The binder covers a mixed surface of ubiquitinyl hydrolase 1 from Phytophthora, where strands bearing aromatic and aliphatic side chains lie beside polar helices and loops. The sequence shown may be a single domain of the enzyme.

Target: MQTIVGRRTRGGPICENQSGTSERYSLCGLYSVNNAVQSRGFLTVEELAPIVRRLNAAAREEEGPAPHGDERYGAYSMQALHEALRAKGYQLRYLNSTSTFNCKSAKWFRKIPRSTFKHLVIVGRPSGQVEGTWHCIARAAVGDKYYFIDSDELVYKPSSEDGLRHFFVELGCVYAVEPINNQK

Starting design, a 64-residue minibinder: MSDEDIELIIAVLYNILGASSRKSWKDAIERMTEEEKRELLKILEGEATIDEIIEFLKKVRRKR

Co-folded model of the target and the binder:
């Protein structure tokens, strides 16, 4: 059973969000990284732009136009975010994801213990969106509590491992945000 | 190789390398040998940095 709190608690986490930006921006990946590490502006569009430009220039034609996102408007690939994180001494580590939303065994839940990974970026398909549409949220530890942080809704909730069904109807991938010297 | 395994590979490639289309990634996976698919799945079922996954994919591309 999950508990969902519909409003921000006092002393809650930093929630960087798209409030005040044009609706054509898709910056949820960028904001999720910043929210996962609890640091406003940790990564910026300005830092991502040259990385996205380089990665798109190196991409094969069959991968389509701008597979790593738009320099200015976002929709950044996890590779682009990872490379920006490396410049900050951080990295993304892919954690095993074994299921869509309907998988009852939920193997990835069992491989991501609640206390082991404090800073996560979580990617999935939100309710009401077409197949292939992905959204990113963060899970961050603040004090003794864990929060899910969704930059699109401006609302965060105390985290639980089962709470992801509130945000997603299909999970794609989970990544740990960690310092580079944090070896497996 | 099971359909679940193929869907996992597609989801990860789509998420890491960008999302031009799922058909494009399905076609790329079809061009991999069964041994390459099994090796990638083994990497993905562990804990891997994005660098480790990218290096594997570069290796597969060089053999083509």

All structures and binding outcomes here come from computation, and none has been measured. Each candidate carries replacements in the binder and is compared with the parent, the best design so far.

At the start, binder helix 1 sets V12 against target Y94, Y14 against W134, and N15 and I16 against Y175. Binder A48 and I50 form backbone hydrogen bonds with the target strand holding L92 and Y94, while helix 4 meets target Q79, H82 and R86.

With I53->S + R61->K, predicted binding comes out far weaker than for the parent. Binder I53 only grazes target Y94, while R61 lies against target R60 and forms a salt bridge with E63. The candidate cannot be placed confidently on the target, and neither replacement can be singled out.

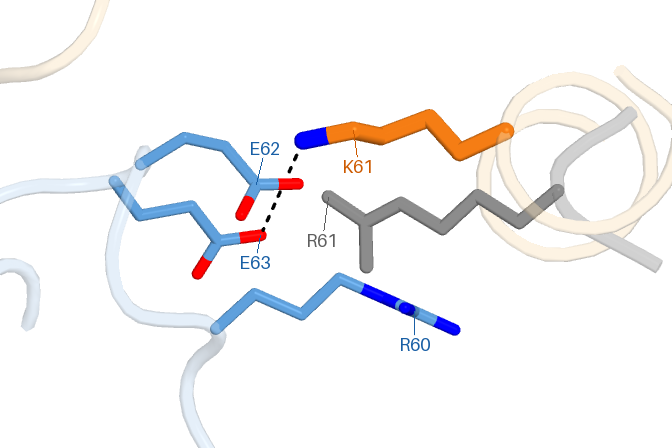
R61->K near target R60, E62 and E63, with the old side chain gray, the new one orange and target residues blue. Throughout, dashed lines are the polar contacts of just the one model drawn; only those that persist from model to model count as bonds in the text.

The L17->F change seems to help greatly in the model. Leucine only brushes target P67, H68, S77 and Q79, whereas phenylalanine rests against Q79, probably because the broader ring covers the glutamine better. The backbone hydrogen bond to target M78 also shifts from binder N15 to I16. This candidate becomes the parent.

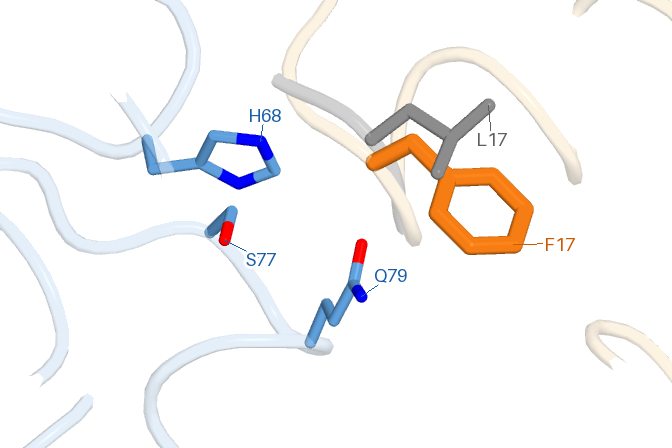
L17->F with target H68, S77 and Q79.

For R22->V + E52->I, predicted binding deteriorates relative to the parent. The old residues barely reach target W134 and R93, respectively, and the new ones hold no lasting contact. Elsewhere, binder L8 and A11 come off target F101 and I16 loses its bond to M78, so the cost may be indirect. The parent stays.

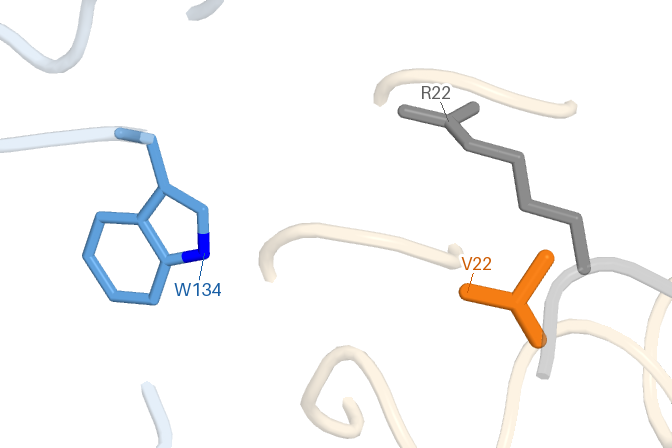
R22->V with target W134.

The prediction for I16->L is that it sharply reduces binding. In the parent, I16 lies against target Y175 and makes backbone hydrogen bonds with M78 and Q79. Leucine has the same size but branches one carbon farther out, and it leaves no reliable binding position. The site appears to depend on shape as well as hydrophobicity.

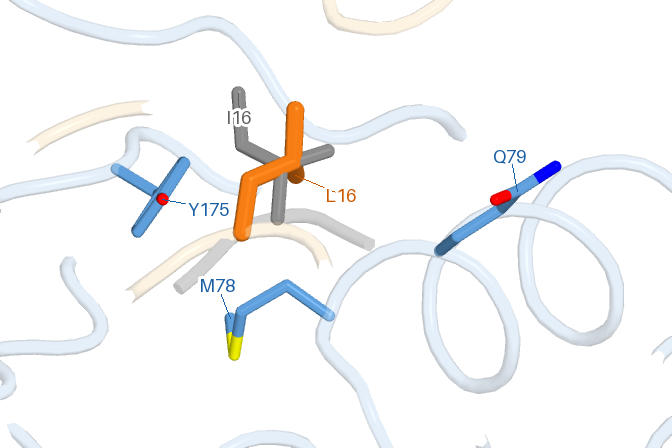
I16->L with target M78, Q79 and Y175.

E45->H + A48->L + T49->W is modelled as strongly affinity-reducing. Binder E45 hardly touches target T98, but A48 bonds to the backbone of Y94 and T49 sits against Q91. No dependable complex emerges. Two larger side chains may crowd the pairing with the target strand, though the replacements cannot be separated.

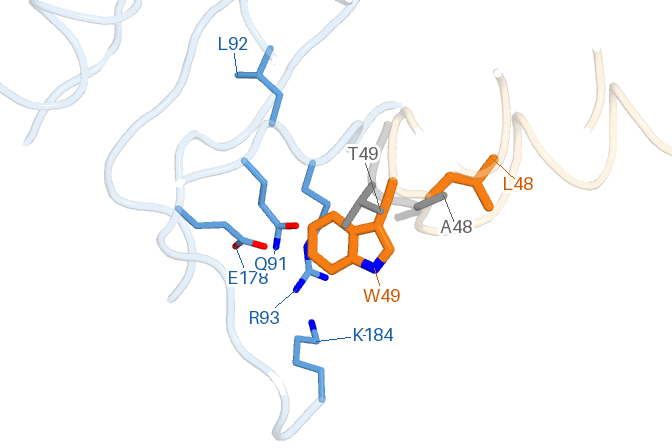
T49->W and A48->L near target Q91, L92 and R93.

The V12->I + N15->D + D51->V combination is expected to severely compromise affinity. It alters three contacts at once: V12 on target Y94, N15 on V123, C173 and Y175, and D51 on H82 and R86. Aspartate would bring a charge into a largely nonpolar patch, and valine has no side-chain hydrogen bond to offer H82. Without a trustworthy pose, both explanations remain tentative.

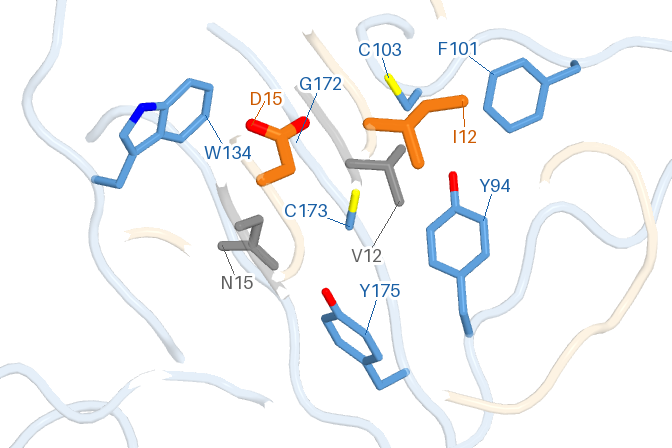
N15->D and V12->I near target Y94, C173 and Y175.

With A11->N + D51->S, computed binding comes out stronger than for the parent. Position 11 gives up its contact with target F101. Serine 51 loses the salt bridge to target R86 but hydrogen-bonds to H82 through both side chain and backbone. A small polar residue may suit the histidine, although the gain belongs to the pair. Both replacements carry forward.

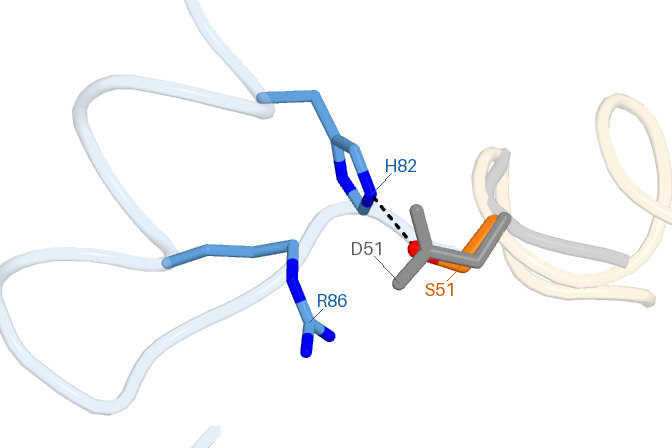
D51->S with target H82 and R86.

The N15->F + G46->T + S51->Y change seems to hurt badly in the prediction. F15 spreads over target F101, V123, W134, G172 and C173 but lacks the hydrogen bond to Y175. Y51 leans on target R86 and abandons the bonds to H82, while position 46 has no steady contact before or after. The added hydrophobic contact apparently fails to repay the lost hydrogen bonds.

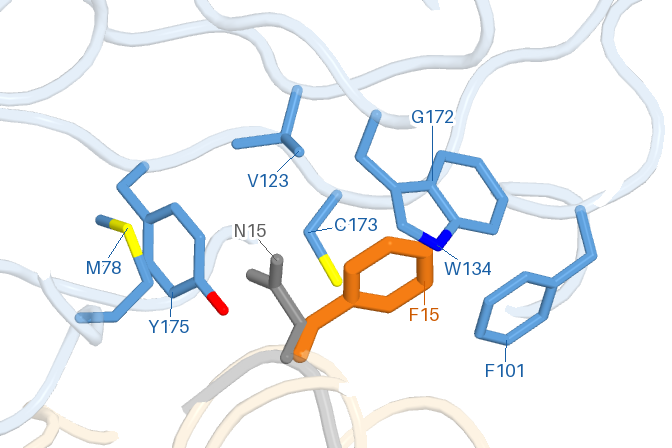
N15->F among target F101, V123, W134, C173 and Y175.

For L8->I + A19->G + E47->R, predicted binding improves. Arginine keeps the glutamate's contacts with target R93 and L95, reaches F117, and adds a hydrogen bond to the L95 backbone, as suits a long chain with a donor at its tip. I8 settles against target T98, where leucine only skims Y94, and position 19 stays marginal. Binder N15 also regains its backbone bond to target M78. All three replacements enter the new parent, with the credit unresolved.

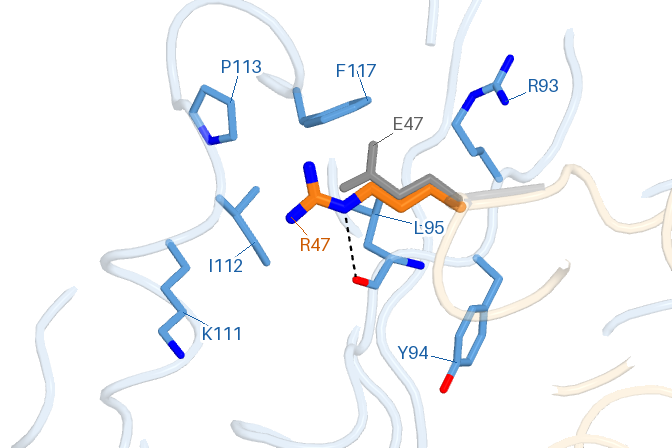
E47->R with target R93, L95 and F117.

The prediction for E4->P + I53->Q + I54->F is that it greatly reduces binding. In the parent, E4 hydrogen-bonds to target N102, I53 grazes Y94 and I54 lies on Q79. The candidate finds no convincing position. Proline could disturb helix 1, or the other replacements could upset the packing of helix 4.

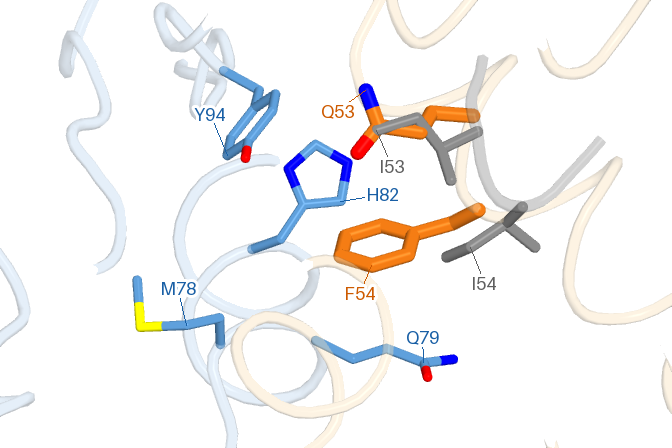
I54->F and I53->Q near target Q79, H82 and Y94.

S24->V + A28->L + A48->P is modelled as affinity-enhancing. V24 rests on target E62 and E63, where serine barely reaches E62, and position 28 stays out of steady contact. P48 keeps the backbone bond to target Y94 and now also packs against that residue; its ring may stiffen the loop too. Binder R61 gains salt bridges to target E62 and E63. Any of these could contribute, and the candidate becomes the parent.

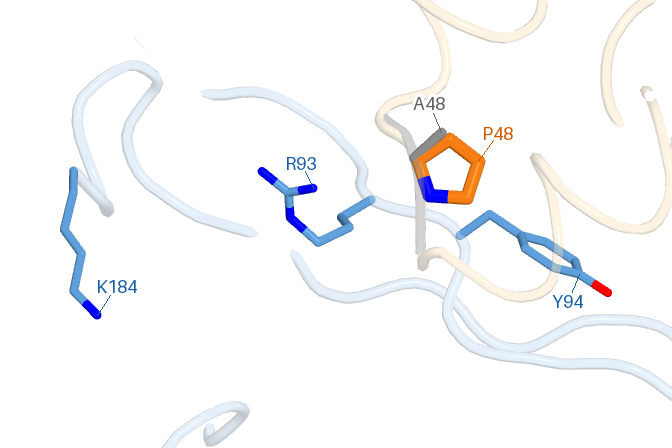
A48->P with target R93 and Y94.

The I16->F replacement is expected to compromise affinity. Isoleucine packs on target Y175 and bonds to the Q79 backbone, but phenylalanine only skims S77, M78 and Q79. Its neighbours suffer too: binder N15 loses its hydrogen bond to Y175, F17 leaves Q79, and G19 loses a backbone bond to target P67. The ring probably unseats this end of helix 1.

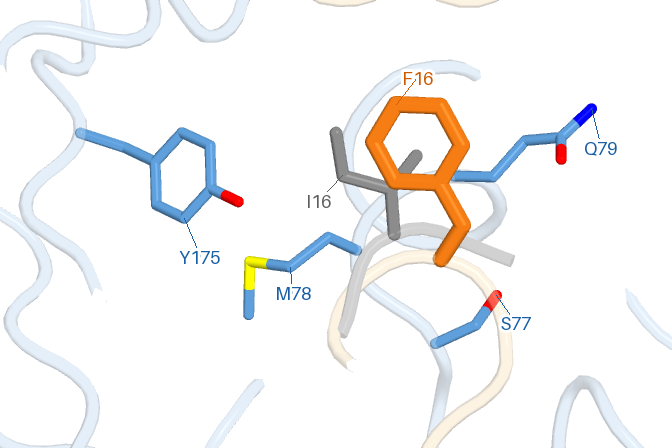
I16->F with target S77, M78, Q79 and Y175.

With N15->T + I16->R + R22->Y, predicted binding comes out far weaker than for the parent. T15 preserves the bonds to target M78 and Y175. R16 hydrogen-bonds to target S77 and Q79 but leaves Y175, and Y22 finds E131 and G132 where arginine has no steady partner. Meanwhile binder F17, G19 and S20 lose their hold on target Q79, P67 and E63. This resembles the disruption with F16, which points to position 16 without proving it.

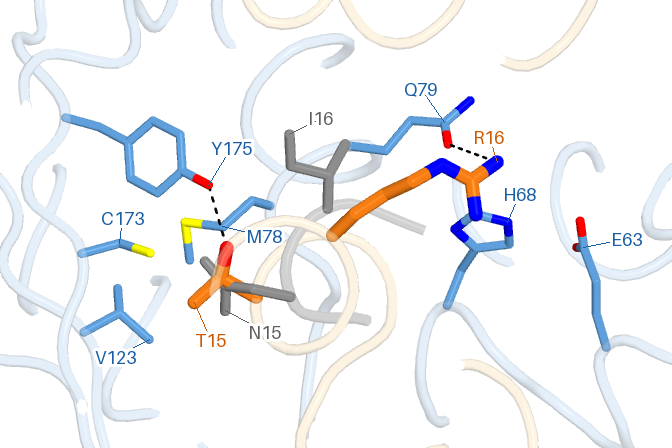
N15->T and I16->R near target M78, Q79 and Y175.

The N15->S + R47->G change seems to do little to predicted binding. Serine keeps the hydrogen bonds to target M78 and Y175 with less packing. Glycine keeps the backbone bond to target R93 but sheds the side-chain contacts with R93, L95 and F117. Binder I16 also eases off Y175. The retained bonds may matter more than the lost packing, and the arginine looks dispensable in this setting. The parent stays.

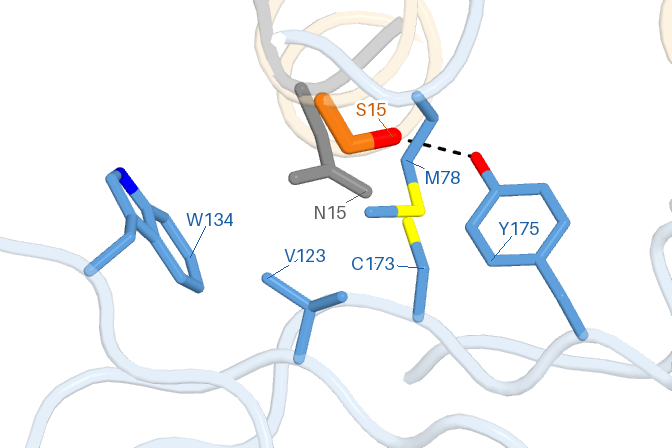
N15->S with target M78, C173 and Y175.

For E7->Y + G18->S + S51->A, computed binding deteriorates. Y7 gains contact with target S99 and a hydrogen bond to E170, where glutamate has no stable partner, and position 18 remains peripheral. A51 loses the bonds to target H82, while binder I16, F17 and S20 slip from Y175, Q79 and E63. These losses plausibly outweigh the tyrosine's gains.

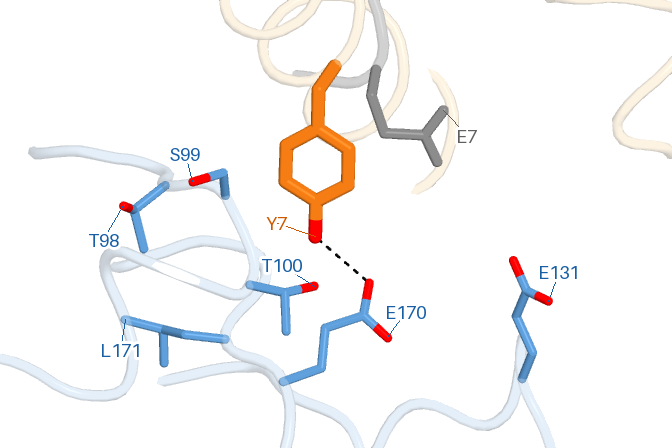
E7->Y near target S99 and E170.

The prediction for E7->H is that it leaves binding about the same. Neither side chain touches the target steadily, which fits a position outside the interface. Binder R61 picks up a backbone hydrogen bond to target R60 without evident benefit, and the parent stays.

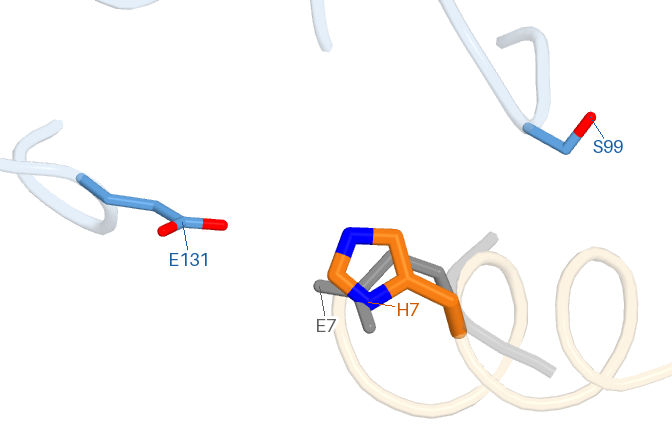
E7->H near target S99 and E131.

The best design overall carries L8->I + A11->N + L17->F + A19->G + S24->V + A28->L + E47->R + A48->P + D51->S. It has a confidently modelled interface and is predicted to bind far better than the starting design.

Final design: MSDEDIEIIINVLYNIFGGSSRKVWKDLIERMTEEEKRELLKILEGRPTISEIIEFLKKVRRKR

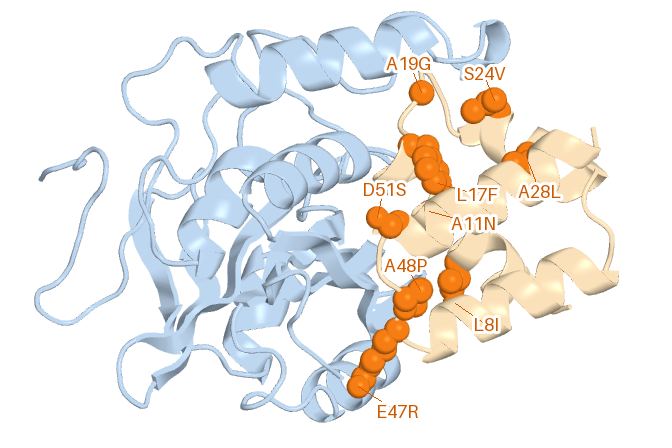
The final complex, with the target pale blue, the binder pale orange and side chains that differ from the start as orange spheres.

The predictions favor a binder that seats the end of helix 1 precisely against target M78, Q79 and Y175. That means isoleucine at binder position 16, where even leucine is predicted to bind far worse, and phenylalanine at 17, the one gain traced to a single replacement. Position 15 appears to want a small, neutral side chain that hydrogen-bonds to Y175, such as asparagine or serine.

Along the target strand, the favored design pairs backbone with backbone through binder P48 and I50, with V12, L44, P48 and I53 gathered around target Y94. I50 packs among target M78, H82, L92 and Y175, though it is never varied. Position 51 seems best with a small polar side chain for H82, and the salt bridge to R86 is not required. At the acidic edge, binder V24, W25 and R61 meet target E62 and E63.

The predictions argue against changing I16 and, less firmly because the replacements come in groups, against charge or bulk at 15, bulk at 48 and 49, polar residues at 53, and side chains at 51 that give up H82. New contacts at the rim do not appear to compensate for loosening the centre.